Designing a minibinder against a bacterial DUF4325 domain-containing protein

Target sequence: MRIELKKFGTTLVSRPAGKEAWLAFQPVLKGILQDEKIIVDFDGIVVLTPSWADEFLTPLENNFKGKVKLVNIYNPSVEATLSILDQPPHTHHASRSDNKLSILRTLKCTSQDCQ

Starting binder: SILEFIEIIYKFIEAVFDDDVDPRLARIIYKALAENIRKKSVSEELEKYKRQALRILAILHKVAIKAYRERRRRRLQ

Predicted structure:
């Protein structure tokens, strides 16, 4: 399954817009097999902000743990946003939550499709 | 069109006045959107609006940095 983020627009900003995109994507998600790999394609994105990404990418990774791969992530705002999402919010050792965000970072770094 | 410039300005406002955007990210966003405007090929009639859009974006960037610093200052009190 390939998700072209540019279909939601090229300037992916604000939490409400990210939530709207996530809700609009739900019918598509229902057709995806649980073991199916998901590719999130950032080609054509001009701006991404953490609020938008947190409403779309975070629940996507939660639903498809370890099945989400990020490609075309070299845009400066995309790189900065993904770095912010990967930061641990605090150190109470609920490390699986931190690992979810770190998993997104790890997947982006280990993929040969990253460029 | 002029609507494209207005949309970019609106998106910039939505981005940089969001609570999760610090000055470093705001500068990255500003540079990306300013370059997007600069690269647009427009008619001679629209060149003044393109220049004005870039000017508005620069002003909003400075305002966003001041607003961020004011919010941070209040949290530290």
């Amino acid at each position: 399954m390939r998700i072209e983020l540019k279909k939601f627009g090229t300037t992916l900003v604000s939490r409400p817009a990210g939530k709207e995109a996530w809700l609009a994507f739900q019918p598509v998600l229902k057709g995806i097999l649980q073991d199916e790999k998901i590719i999130v394609d950032f080609d054509g994105i001009v701006v991404l902000t953490p609020s938008w990404a947190d409403e779309f990418l975070t629940p996507l990774e939660n639903n498809f743990k370890g099945k989400v791969k990020l490609v075309n992530i070299y845009n400066p705002s995309v790189e900065a946003t993904l770095s912010i999402l990967d930061q641990p919010p605090h150190t109470h050792h609920a490390s699986r939550s931190d690992n979810k965000l770190s998993i997104l970072r790890t997947l982006k770094c280990t993929s040969q499709d990253c460029q | 069109s002029i609507l494209e410039f207005i949309e970019i300005i609106y998106k910039f406002i939505e981005a940089v006045f969001d609570d999760d955007v610090d000055p470093r990210l705001a500068r990255i966003i500003y540079k990306a959107l300013a370059e997007n405007i600069r690269k647009k090929s427009v008619s001679e009639e629209l060149e003044k609006y393109k220049r004005q859009a870039l000017r508005i974006l620069a002003i909003l960037h400075k305002v966003a940095i001041k607003a961020y610093r004011e919010r941070r200052r209040r949290r530290l009190q």

All structures and binding effects here, however plausible, are computed predictions rather than measurements.

We begin with D19P+V42L+E44P. Binder loop residue D19 grazes target S51, while V42 and E44 make no lasting contact. The candidate ranks level with the starting design, which remains the current lead. None of the new side chains engages the target, so little seems to be lost or gained.

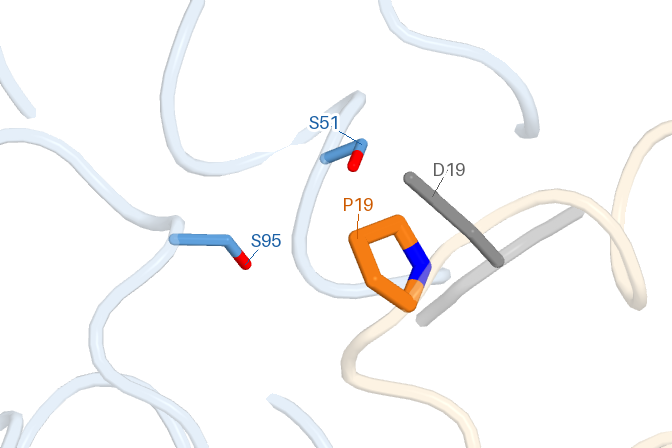
D19P near target S51 and S95, with the old side chain gray, the new one orange and target residues blue. Throughout, dashed lines are the polar contacts of just the one model drawn; the discussion ignores those that don't recur across predictions.

Next is K11Y+D20N+L25V. K11, in the binder's first helix, lies against target T11 and V13; loop residue D20 forms a salt bridge with target R15; and L25, in the second helix, rests on target P50 and S77. This candidate ranks far lower and cannot be placed reliably on the target. Asparagine lacks the salt bridge's charge and valine has less reach than leucine, but the bulky tyrosine could also be responsible.

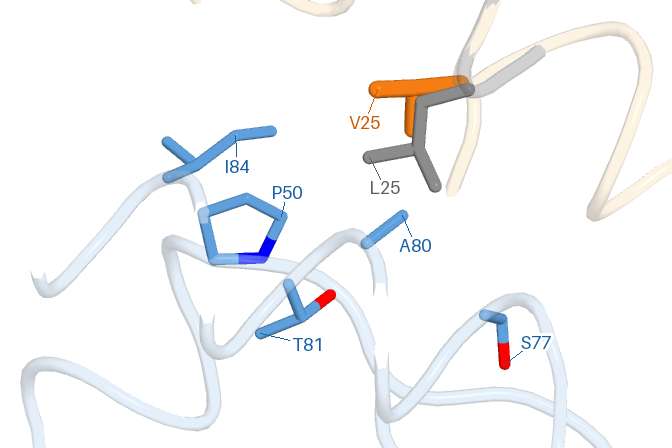
L25V overlaid on the earlier pose, with target P50, S77 and I84.

D19T+L25P+L33K again changes D19 and L25, along with second-helix L33, which touches target V47. The combination is computed to be strongly unfavorable, and its binding position is uncertain. Proline tends to disrupt helices, and lysine brings a charge to a nonpolar contact; either could explain the result.

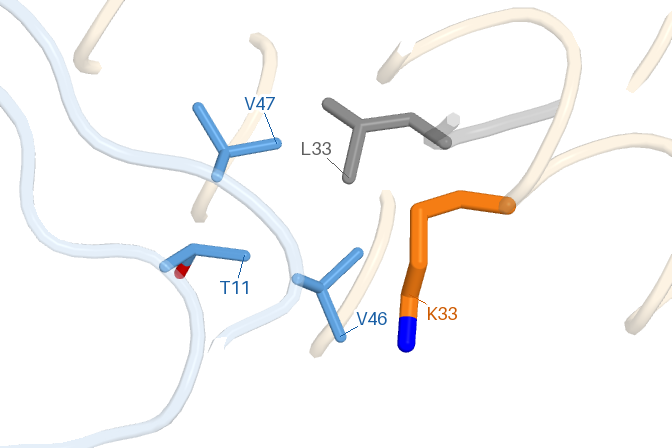
L33K overlaid on the earlier pose, with target V46 and V47.

In K11L+D18P+A32G, the residues replaced are K11, beside target T11 and V13; D18, hydrogen-bonded to target S51; and A32, which brushes target V46 and V47. The design ranks far lower, with no dependable pose. Proline cannot supply aspartate's side-chain hydrogen bond, and glycine may loosen the second helix.

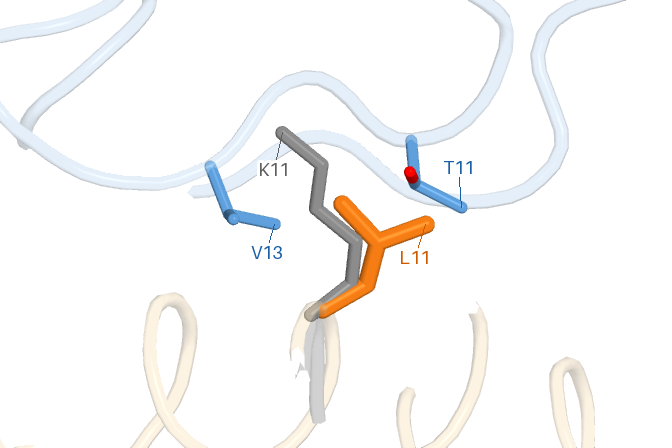
K11L overlaid on the earlier pose, with target T11 and V13.

Consider Y10K+N36Q+K40T. Y10 and K40 have no steady partner on the target, and N36, in the second helix, only just reaches target V46. This candidate ranks higher and becomes the current lead. Q36 now lies against V46, plausibly because glutamine is one methylene longer, though the other mutations may contribute without touching the target. The loop contacts also differ in this lead, with D19 taking over from D18 near target S51.

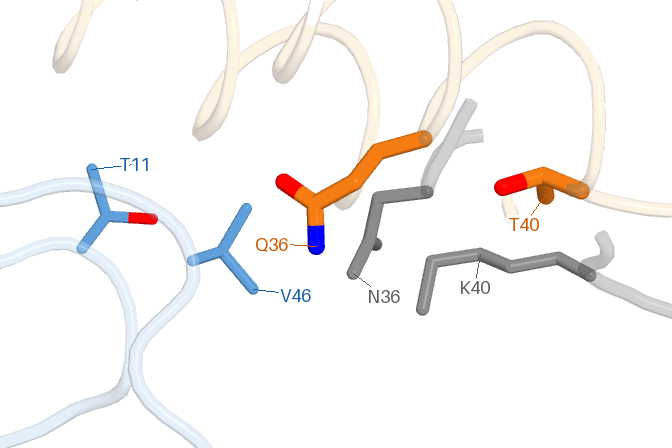
N36Q and K40T, with target T11 and V46.

K11S+D18S+A32F alters K11 at target T11 and V13, D18, now only skimming target S14, and A32 at the edge of target V46 and V47. It is computed to be highly unfavorable. Binder S11 hydrogen-bonds to T11 but leaves V13, S18 has no partner, and F32 reaches target V46, N75 and P76. Meanwhile L25 loses target S77, Q36 loses V46, and D19 loses its bond to the S14 backbone. The large ring may wedge the helix away, so added contacts need not mean a better fit.

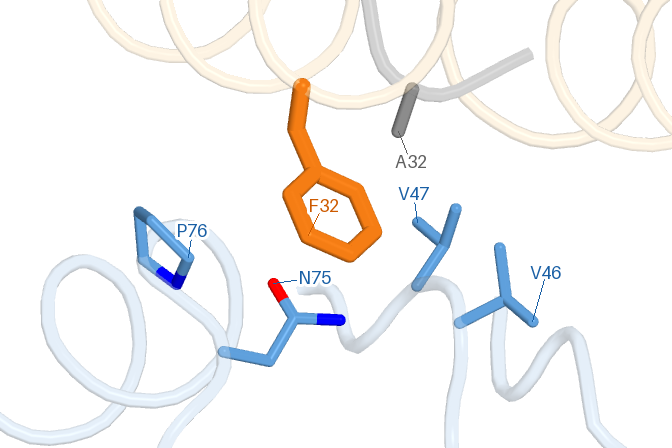
A32F with target V46, V47, N75 and P76.

Now take E14V+I28S+L33S. First-helix E14 lightly touches target V13 and S14, second-helix I28 sits on target P76 and S77, and L33 meets target V47. The ranking falls far below the current lead, and no clear pose emerges. The small, polar serines probably strip away much of the second helix's hydrophobic surface.

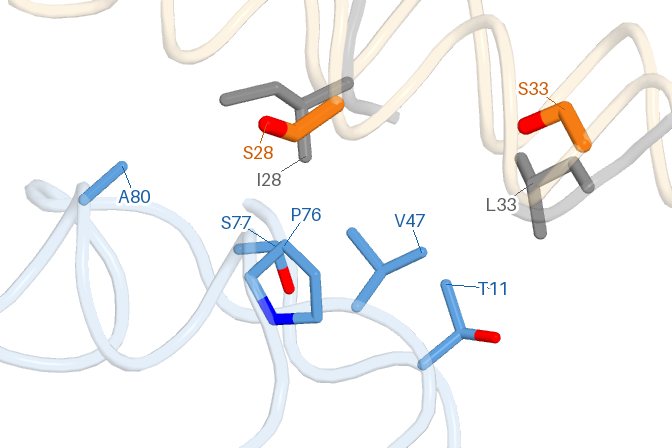
I28S and L33S overlaid on the earlier pose, with target V47, P76 and S77.

A15L+D19E+V21I enlarges three side chains. A15 touches target V13, and V21 grazes target T49. D19 nestles against target S14, T49 and S51, hydrogen-bonding to T49 and to the backbone of S14 and R15. This candidate ranks much lower. L15 keeps V13 and I21 meets T49, but E19 loses all of the aspartate's contacts and Q36 leaves target V46. Polar bonds gained by binder K11, D18 and D20 do not make up the difference. The extra bulk may shift the binder's seating.

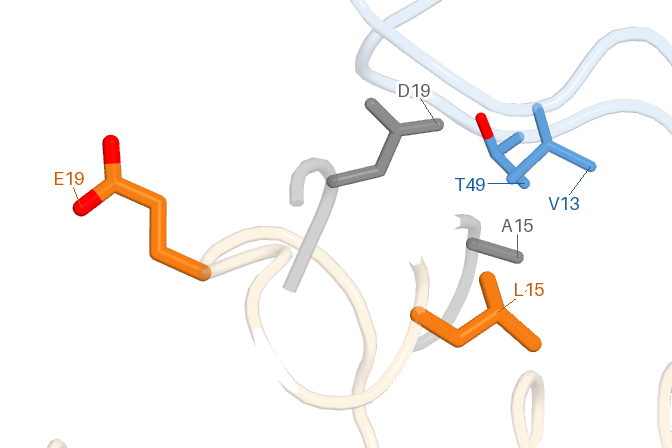
D19E and A15L with target V13 and T49, the old binder overlaid on the new pose.

E14K+D19Y+Q36L changes E14, on the fringe of target V13 and S14, the hydrogen-bonding D19, and Q36, which rests on target V46. The set is computed to be unfavorable. K14 remains peripheral, and neither Y19 nor L36 holds a contact, although K11 gains hydrogen bonds to target T11. Losing the loop's bonds and the V46 contact is the likely cost; a more hydrophobic residue does not automatically pack better.

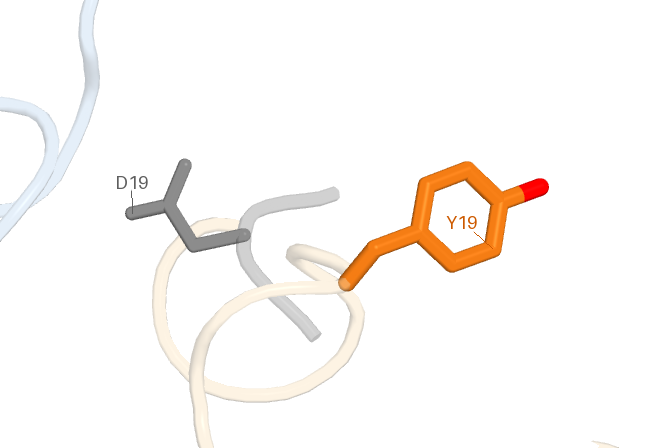
D19Y, with the old binder overlaid on the new pose and no target residue close enough to draw.

With K11E+V21Q+I28R, the sites are K11 against target T11 and V13, V21 near target T49, and I28 on target P76 and S77. The result ranks far lower, and the model cannot settle on a placement. Arginine is probably a poor partner for the nonpolar ring of P76, though the charge reversal at binder position 11 is also suspect.

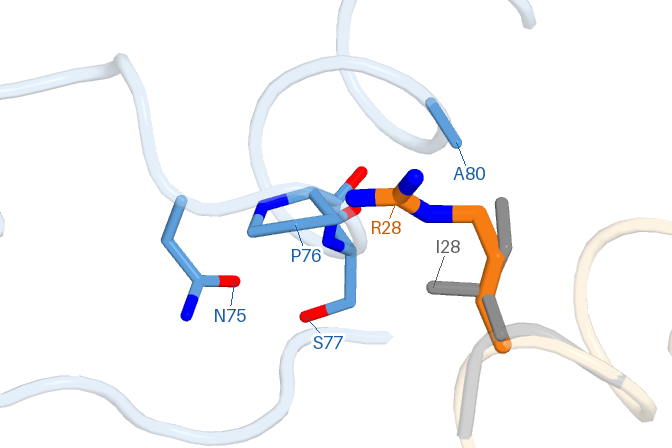
I28R overlaid on the earlier pose, with target P76, S77 and A80.

E14R+I28K+L33N revisits the peripheral E14, I28 on target P76 and S77, and L33 on target V47. These mutations are computed to be strongly unfavorable and leave the pose in doubt. Lysine and asparagine are costly to remove from water, which may make them poor substitutes for the hydrophobic pair.

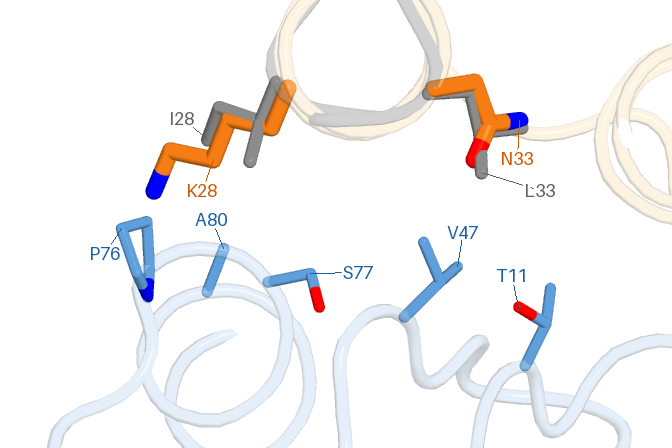
I28K and L33N overlaid on the earlier pose, with target V47, P76 and S77.

E14T+D18M+I28P replaces E14 and D18, both in light contact with target S14, and I28, over target P76 and S77. It ranks far lower, without a trustworthy binding position. Proline lacks the backbone NH that a helix needs, so it may distort the second helix where that meets the target.

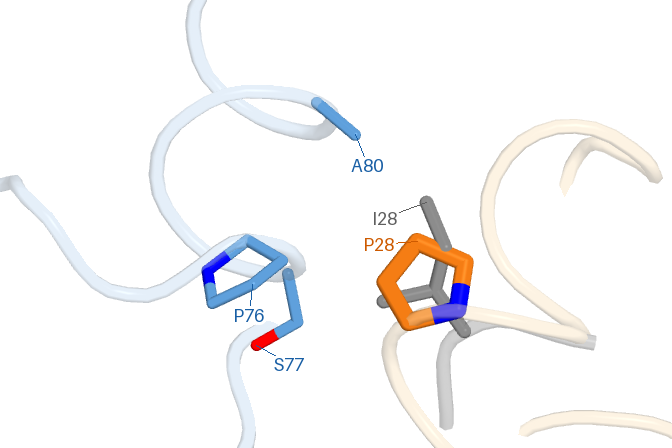
I28P with target P76, S77 and A80.

F17Q+K62R+A67K changes F17 in the first helix and K62 and A67 in the third, none in steady contact with the target. The combination is computed to be favorable and becomes the current lead. The new residues make no contact either, but D18 now hydrogen-bonds to the side chain and backbone of target S51, while D19 gives up its hold on target S14, T49 and S51. An indirect effect on the loop is possible, though the contacts do not explain the gain.

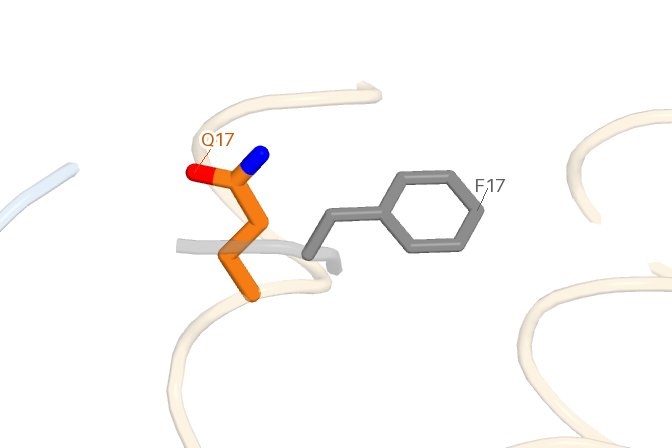
F17Q, with no target residue close enough to draw.

In V21D+L25F+R38K, V21 starts against target T49, L25 against target P50 and S77, and R38 without a target partner. The candidate ranks much lower. D21 loses T49, K38 touches nothing, and F25 leaves S77 to meet target T49, P50, A80 and I84. D18 trades its side-chain bonds to target S51 for a backbone bond and contacts with target S14 and R15. The larger ring and the added charge may together displace the loop.

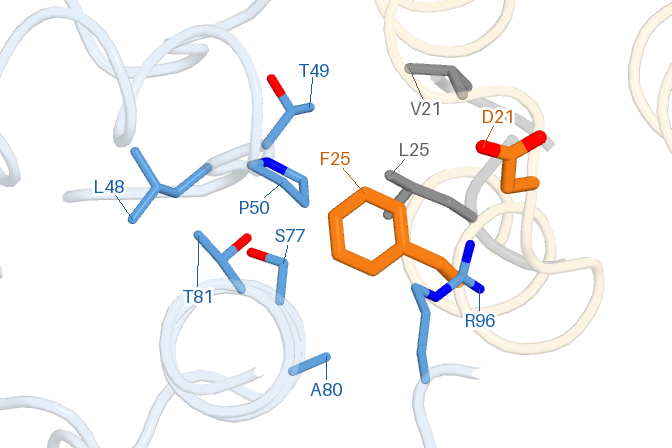
L25F and V21D with target T49, P50, S77 and A80.

D19P+Y68I+R72M replaces D19, now without a steady partner, and third-helix Y68 and R72, which also lack one. It ranks higher and takes over as the current lead. P19 lies against target H93, D18 adds a hydrogen bond to target T49, and D20 forms a salt bridge with target R96; I68 and M72 stay out of contact. Proline may stiffen the loop in a useful shape. However, the earlier candidate containing D19P ranked level, so any benefit may depend on context or come from the other mutations.

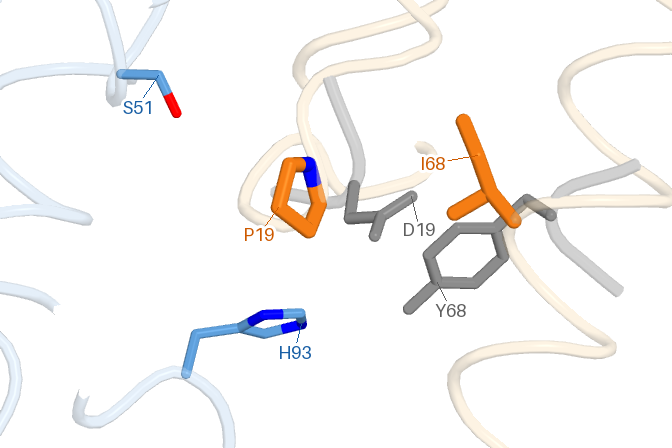
D19P and Y68I with target S51 and H93.

R24Y+L25S+I28L acts on the second helix, where R24 brushes target A80, L25 covers target P50, S77 and I84, and I28 meets target P76 and S77. It is computed to be very unfavorable. Y24 settles against A80, but S25 only grazes A80 and I84, and L28 keeps P76 alone. Serine probably leaves a gap, and leucine's different branching may fit less well than isoleucine's.

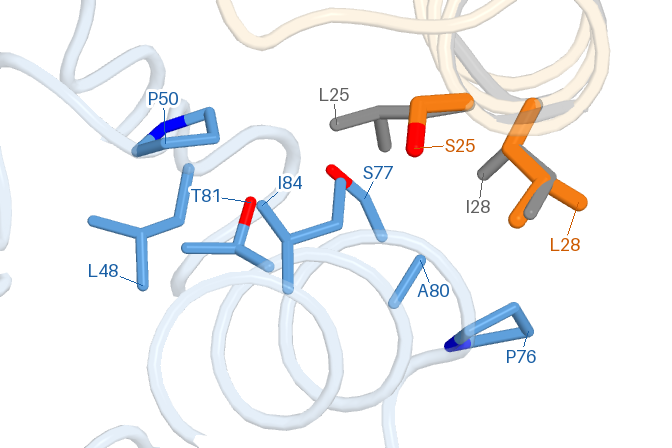
L25S and I28L with target P50, P76, S77 and I84.

The best design carries Y10K+F17Q+D19P+N36Q+K40T+K62R+A67K+Y68I+R72M. It ranks far higher than the start, and its interface is predicted with confidence.

Final binder: SILEFIEIIKKFIEAVQDPDVDPRLARIIYKALAEQIRKTSVSEELEKYKRQALRILAILHRVAIKKIRERMRRRLQ

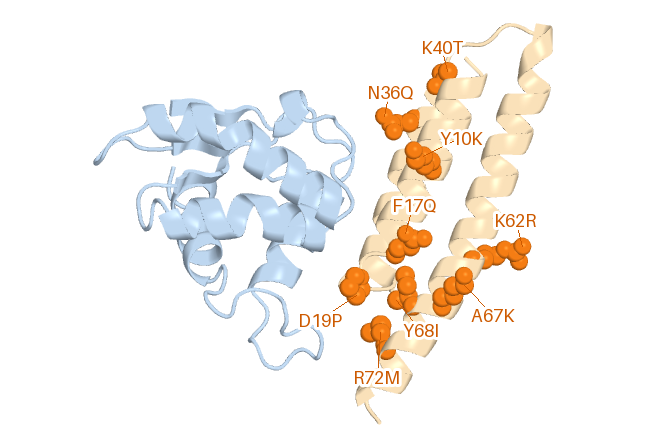
The final complex, with the target pale blue, the binder pale orange and the changed side chains as orange spheres.

The predictions favor a second helix with medium-sized aliphatic side chains: L25 against target P50, S77 and I84, I28 against target P76 and S77, and I29 and L33 against target V47. On the first helix, they favor keeping K11 beside target T11 and the small A15 beside target V13. The loop supplies the polar contacts, with D18 hydrogen-bonding to target T49 and S51 and D20 pairing with target R96, while P19 and V21 rest on target H93 and T49, respectively.

The predictions argue against polar, charged or proline substitutions at binder positions 25, 28 and 33, and against aromatic bulk at 25 or 32. Every candidate that changes K11, D18, L25, I28 or L33 ranks far lower, although no mutation is tested alone. The favored route keeps these anchors and varies residues at the edge of the interface or away from it.